# Reshaping a minibinder against an SIS domain protein

The surface we are looking at belongs to an SIS domain-containing protein from Betaproteobacteria. Our 67-residue minibinder covered a hydrophobic patch on its helices, bordered by charged side chains and loops with exposed backbone. Every structure and binding effect here was computed, not measured.

Target: MITDSFAAALARFQQVLSSLRVTAAGQELAAEPGLRHALALLRRAGAEDRAVYLIGNGGSAALVAHVQNDLVNKARLRAHVLHEPALMTCMSNDYGYARAYAELLERYLRSGDILIAVSSSGRSANILAAIETASTRSAEVITLSGFAPDNPLRGAGHVNIWLPSDDYGEVEVGHQLVLHYLSDALAGK

Starting binder: SKVSLEYLRTQKSYVRRYGRAYRRALEDYDDDDDDDDDDNNITYYRALYRIAKANVRRMLRQLEEES

Structure prediction before any mutation:
């Protein structure tokens, strides 16, 4: 049931995006310099021919697959999602779902690569396990979260982008908008 | 300095807090229980604990390089 007008939904979405916060190395940055920091990590990865791995669950798995297409096609990065069904079901069956992404990263991730990890709640065990692996392998980690401002992803990466909303739709669509913006900025180089 | 001392203190407190939570999750593990929630709990707190340790290690190394 729709309880608000579409115009009201748009206004709220704009307010959520305008209020995003970025943290890097424990310092809060204004949105623009914070997003420039995330962009700089991605540009360095491209210049050094490093891989970019993207992970998420459910709607966040869908959005990172879209982002993979943009990063590969427009920005010419070696971007990969990790949820190809044969690999994902194999890792989940053998190691459990909570370890599936982490096990894949133990095989693929090299020093200097980037992990983009998306979790609306910032509390998903499989996303945190993947970040653990990346943190111990000298990879750069970009996290995107929403919901509670103190979710674990706020401190679990080199850059965290947090959207101040408890709504899955606002957070997932907002994450898509931010990542699409970054992909467009990369392509204009 | 490129290291926030407040953030370093916060990460050190997370090492203690998540370390205790991880140890508690291991002690509460029941081998006879097929509940995947026990494995998720161990994985969750292990990850938080090890991420916080990696953050502290990285920040201490950076402070040493700046001295």
């Amino acid at each position: 049931m729709i309880t608000d007008s579409f115009a009201a939904a748009l206004a709220r979405f704009q307010q959520v995006l305008s209020s995003l916060r970025v943290t890097a190395a424990g310092q809060e940055l204004a949105a623009e310099p914070g997003l420039r920091h995330a962009l700089a990590l991605l540009r360095r990865a491209g210049a050094e021919d490093r891989a970019v791995y993207l992970i998420g669950n459910g709607g966040s798995a869908a959005l990172v697959a879209h982002v993979q297409n943009d990063l590969v096609n427009k920005a010419r990065l070696r971007a990969h999602v990790l949820h190809e069904p044969a690999l994902m079901t194999c890792m989940s069956n053998d190691y459990g779902y909570a370890r599936a992404y982490a096990e894949l990263l133990e095989r693929y991730l090299r020093s200097g690569d980037i992990l983009i990890a998306v979790s609306s709640s910032g509390r998903s065990a499989n996303i945190l396990a993947a970040i653990e692996t990346a943190s111990t392998r000298s990879a750069e980690v970009i996290t995107l979260s929403g919901f509670a401002p103190d979710n674990p992803l706020r401190g679990a990466g080199h850059v965290n982008i947090w959207l101040p909303s408890d709504d899955y739709g606002e957070v997932e669509v907002g994450h898509q908008l931010v990542l699409h913006y970054l992909s467009d900025a990369l392509a204009g180089k | 300095s490129k290291v926030s001392l407040e953030y370093l203190r916060t990460q050190k407190s997370y090492v203690r807090r998540y370390g205790r939570a991880y140890r508690r999750a291991l002690e509460d593990y029941d081998d006879d229980d097929d509940d995947d929630d026990d494995d998720n709990n161990i994985t969750y707190y292990r990850a938080l604990y090890r991420i916080a340790k990696a953050n502290v290690r990285r920040m201490l190394r950076q402070l040493e390089e700046e001295s």

The binder's second helix laid Ala47, Leu48 and Ile51 over the patch around target Leu128 and Ile131, while its first helix reached target Gly26. Each round began from the best design so far, the parent.

## 1. Q11H+T43I

The Q11H+T43I variant's predicted affinity stayed about level with the parent's. On the first helix, histidine grazed target Gly155, as glutamine had. On the second, isoleucine extended threonine's packing from target Ala98 to Arg99. Neither swap was kept.

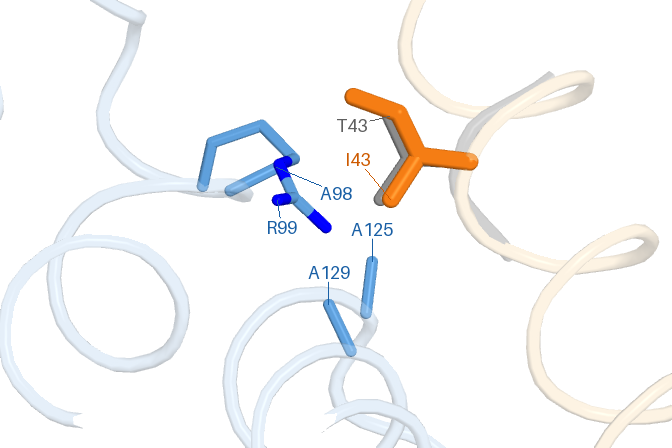
T43I near target Ala98 and Arg99, with the old side chain gray, the new one orange and target residues blue. Only one of the repeated predictions is pictured each time, with dashes for its possible hydrogen bonds; the description keeps to bonds found in a majority of the models.

## 2. Y7E+R50H

Basically, Y7E+R50H left predicted binding where it was, and the parent stayed. Binder position 7 still rested on target Gly26. His50 replaced arginine's salt bridge to target Glu132 with a hydrogen bond, suggesting that another polar partner could serve there.

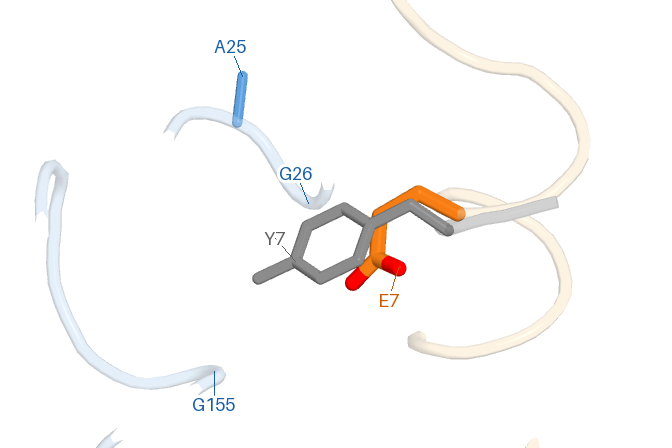
Y7E beside target Ala25 and Gly26.

## 3. R46Y+I51V

The effect of R46Y+I51V was a sharp drop in modelled binding. Binder Arg46 had paired with target Glu132, and Ile51 had nestled against target Ile131, Glu132 and Ala156. The shorter valine may have underfilled that spot, but the variant had no reliable pose to inspect.

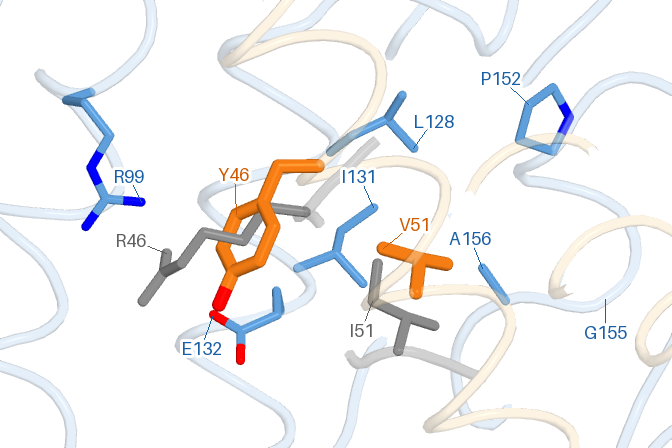
R46Y+I51V among target Arg99, Ile131, Glu132 and Ala156.

## 4. R46M+A54V

With R46M+A54V in place, the binder was predicted to roughly match the parent, which was retained. Met46 gave up the salt bridge to target Glu132 but also removed a positive charge near target Arg99, perhaps an even trade. Val54 leaned on target Ser135, which alanine had only brushed.

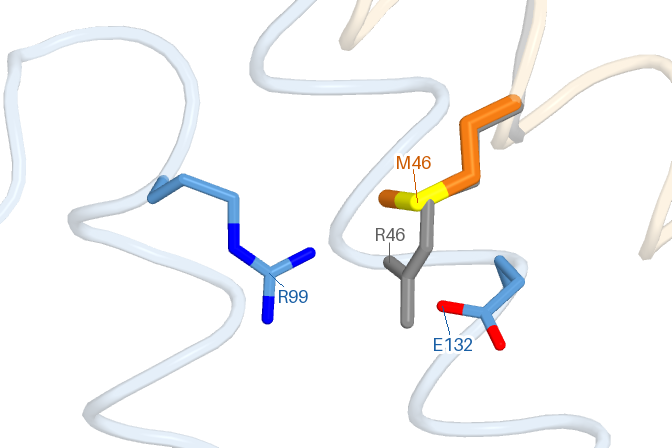
R46M near target Arg99 and Glu132.

## 5. R50Q+I51E

Notice that R50Q+I51E greatly weakened predicted affinity, leaving no trustworthy pose. The pair removed a salt-bridge partner of target Glu132 and put an acid where isoleucine had packed. Burying a negative charge beside that glutamate was plausibly costly.

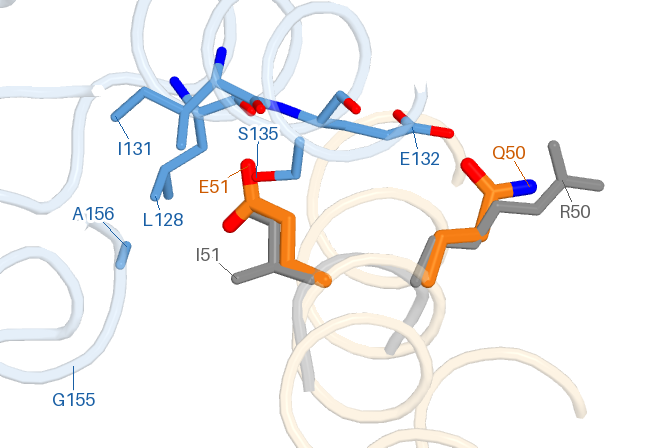
R50Q+I51E laid onto the parent's pose, near target Ile131, Glu132 and Ala156.

## 6. Y44L+R46Y

Carrying Y44L+R46Y, the binder underperformed the parent in the predictions. Tyr44 had hydrogen-bonded to target Arg123 and packed against it, Ala125 and Leu128; leucine reached only Ala125. Tyr46 found no lasting partner in place of target Glu132. Either loss could have mattered.

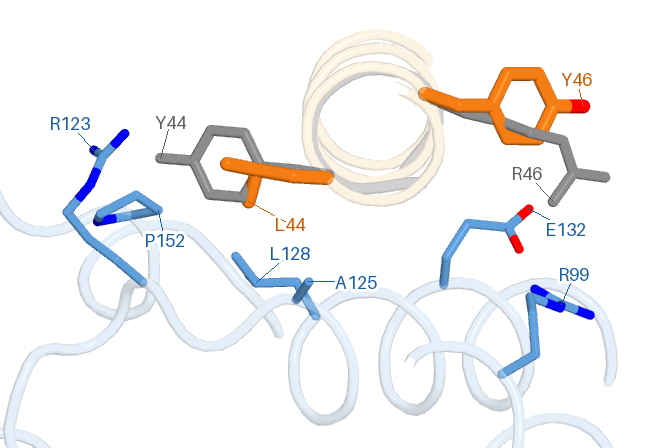
Y44L+R46Y with target Arg123, Ala125, Leu128 and Glu132.

## 7. T43I+N55Q

The T43I+N55Q variant's predicted affinity rose, making it the new parent. Ile43 again added packing on target Arg99. Further along the helix, Gln55 kept asparagine's hydrogen bond to the target backbone at Gly155, added another at Gly157, and packed against Gly155 and Ala156. Binder Arg58 also bonded to target Gly157.

Since T43I had brought no evident gain in round 1, glutamine's longer reach seemed the likelier explanation, although neither swap was tested alone.

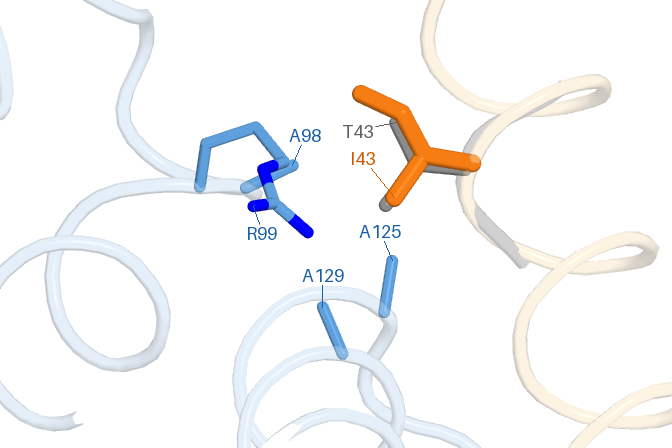
T43I facing target Ala98 and Arg99.

## 8. I43E+R46L

Put simply, I43E+R46L pushed predicted binding far downward, and the binder could not be placed reliably. An acid replaced the isoleucine lying on target Ala98 and Arg99, and leucine could not form arginine's salt bridge to target Glu132. Round 4 had tolerated losing that bridge, so suspicion leaned toward Glu43.

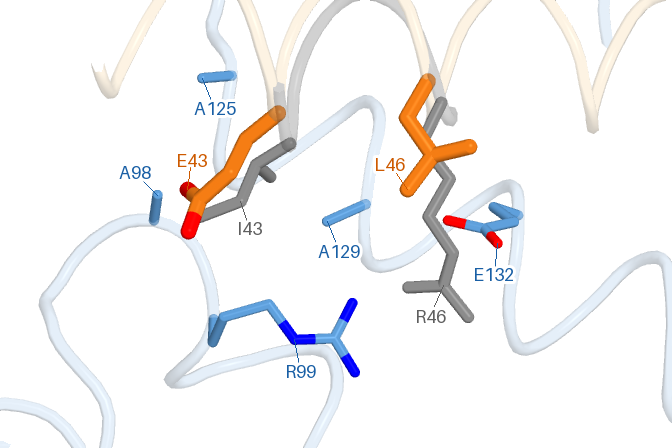
I43E+R46L near target Ala98, Arg99 and Glu132.

## 9. K2R+Y44H

The effect of K2R+Y44H on modelled engagement was a steep reduction, with no credible pose. Lys2, in a binder loop, had only skimmed target Ala25 and Gln27. Tyr44 had covered target Arg123, Ala125 and Leu128, which a smaller, more polar ring might have done poorly.

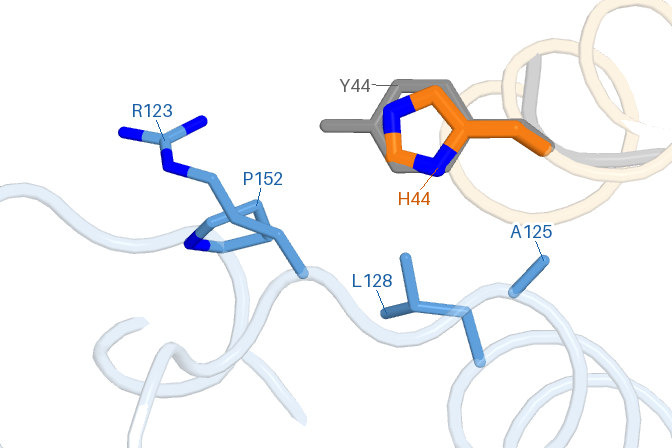
Y44H beside target Arg123, Ala125 and Leu128.

## 10. Y7R+A54R

With Y7R+A54R in place, the binder was predicted to fall far behind the parent. Arg7 kept tyrosine's contact with target Gly26, bonded to its backbone and reached Gln27, while Arg54 pressed on target Ser135. However, binder Ala47 lost target Glu132, and Gln55 lost its bond to target Gly157. The long, charged side chains may have shifted the second helix.

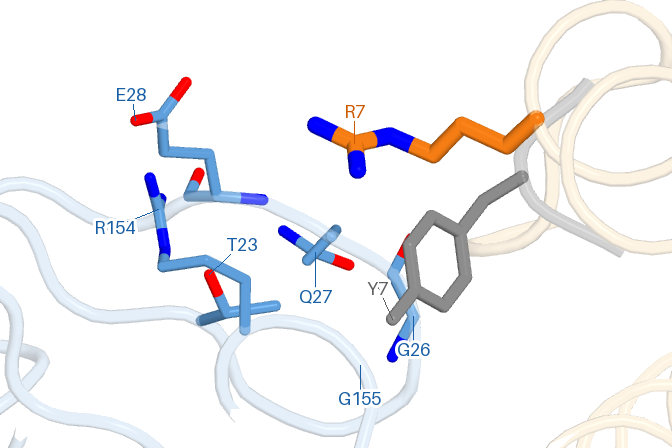
Y7R near target Gly26 and Gln27.

## 11. I43N+L48M

Note that I43N+L48M severely weakened computed affinity and left the pose uncertain. Ile43 had rested on target Ala98 and Arg99, and Leu48 on target Leu128 and Pro152. Polar asparagine, flexible methionine or both may have fitted those surfaces badly.

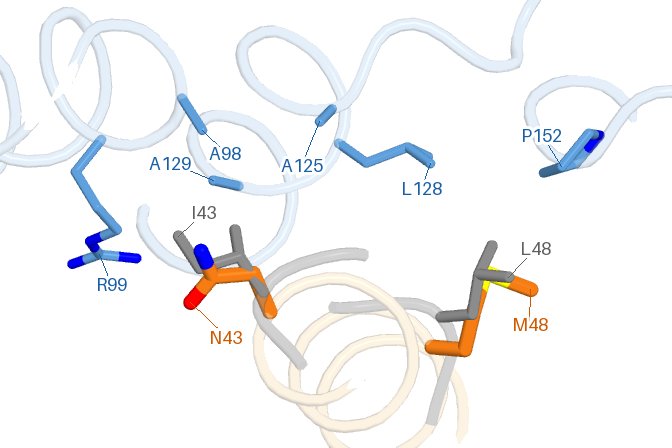
I43N+L48M with target Ala98, Arg99, Leu128 and Pro152.

## 12. Y7F+Y44W

With Y7F+Y44W, the modelled binder underperformed the parent. Phe7 spread beyond target Gly26 to Thr23 and Gly155. Trp44 kept target Ala125 and Leu128 but traded packing on Arg123 for a bond to its backbone. The contacts did not clearly explain the decline.

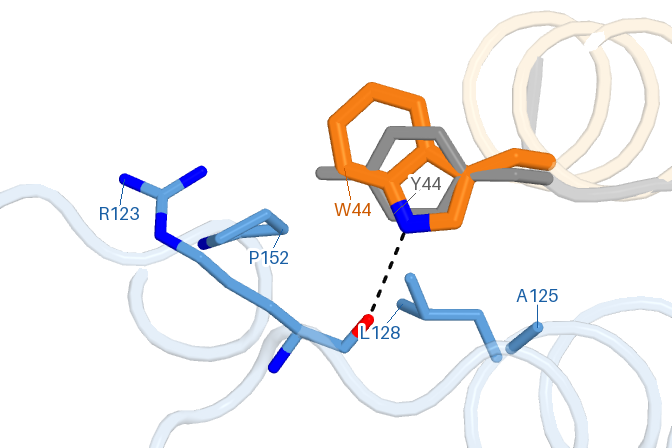
Y44W near target Arg123, Ala125 and Leu128.

## 13. N40E+R58M

The N40E+R58M variant's expected affinity climbed above the parent's, and both swaps were carried forward. Early in the second helix, Asn40 had hardly met target Ala98, whereas Glu40 settled on target Ala125. Met58 gave up arginine's hydrogen bonds to target Gly157 and His158 but packed against Ala25 as well as His158. Gln55 lost its bond to target Gly155, so better packing may have outweighed the lost hydrogen bonds.

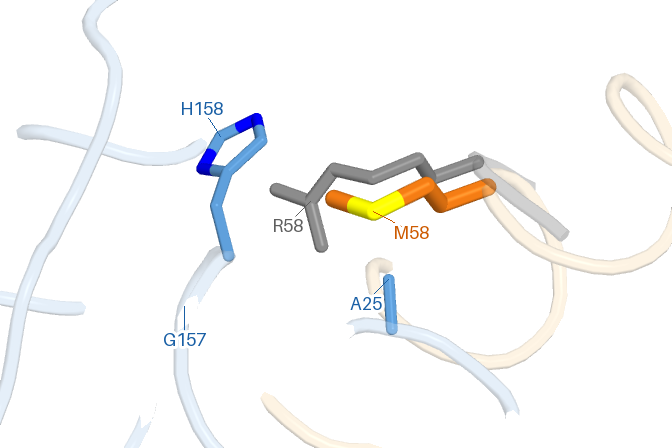
R58M among target Ala25, Gly157 and His158.

## 14. E40R+M58N

In short, E40R+M58N drove predicted binding steeply down. Arg40 still touched target Ala125, but the short, polar Asn58 lost methionine's hold on target Ala25 and His158. That loss was a plausible cause, as was the charge reversal at binder position 40.

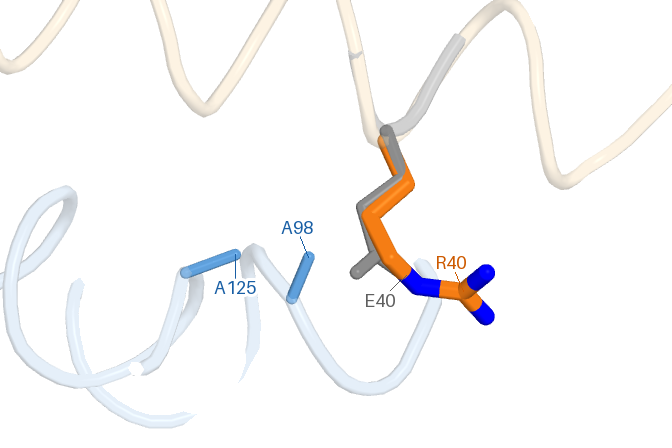
E40R beside target Ala98 and Ala125.

## 15. I43T+Q55N

The effect of I43T+Q55N, which undid round 7, was much weaker predicted binding. Thr43 retained target Ala98 and Arg99, while Asn55 lost glutamine's packing and bonded to target Gly155 instead of Gly157. Binder Ser4, Ala47 and Met58 also lost interactions with target Gly26, Glu132 and His158, respectively, suggesting a wider loosening.

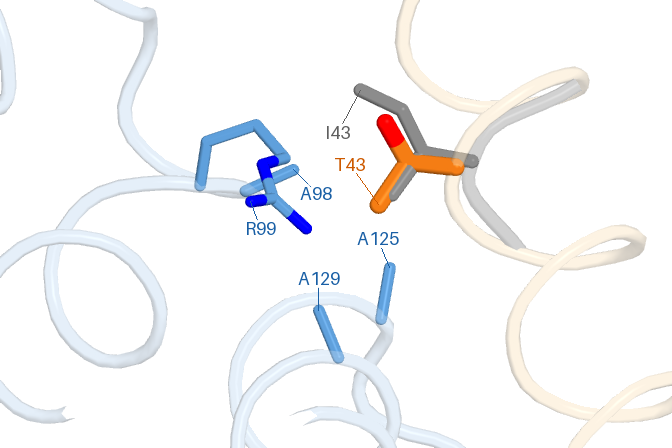
I43T near target Ala98 and Arg99.

## 16. Q11H+Q62M

With Q11H+Q62M in place, the binder was predicted to outbind the parent, and replaced it. His11 hydrogen-bonded to the backbone of target Gly155, which glutamine had merely grazed. Position 62, previously without a steady partner, brushed target Ala25, and binder Lys2 and Tyr7 engaged target Gln27. His11 had made no such bond in round 1, so its role probably depended on the other swaps.

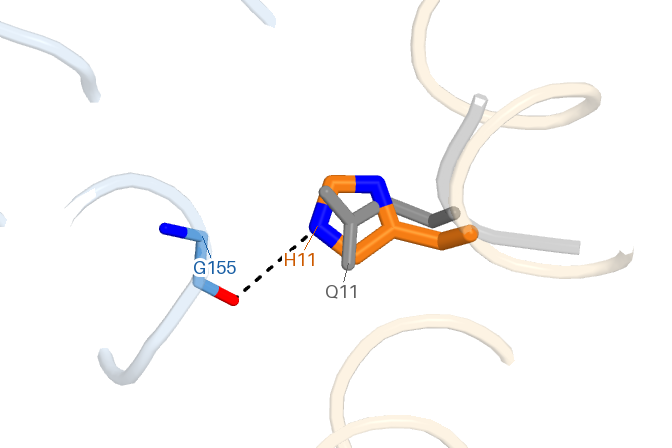
Q11H beside target Gly155.

## What this target wants from a binder

Round 16 gave the best design, Q11H+N40E+T43I+N55Q+R58M+Q62M, predicted to bind far better than the start.

Final binder: SKVSLEYLRTHKSYVRRYGRAYRRALEDYDDDDDDDDDDENIIYYRALYRIAKAQVRMMLRMLEEES

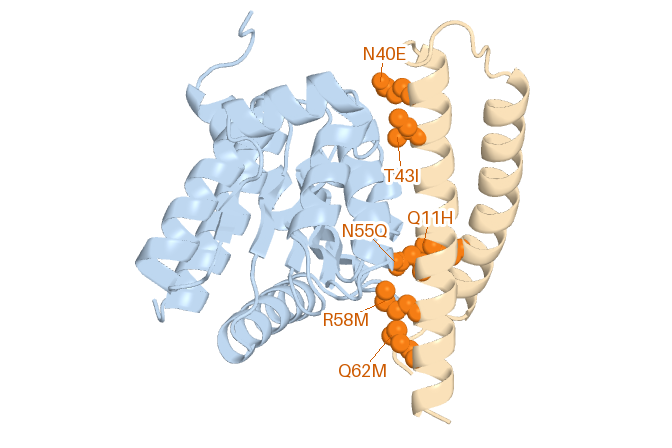
The final complex, with the target pale blue, the binder pale orange and side chains changed from the start as orange spheres.

The predictions favored a nonpolar core of binder Ala47, Leu48 and Ile51 around target Leu128, flanked by isoleucine at 43 and tyrosine at 44. Target Glu132 paired with binder Arg46 and Arg50, though each was replaceable in at least one variant.

At the edges, they favored Gln55 and His11 for reaching exposed target backbone, Met58 for packing against target Ala25 and His158, and Glu40 against target Ala125. Binder Ser4 and Tyr7 held the target's Gly26 loop.

Because swaps came in pairs, the warnings remained tentative. The predictions disfavored variants that shrank or charged binder position 51, made 43 polar, replaced Tyr44, put asparagine at 55 or 58, or placed arginines at both 7 and 54.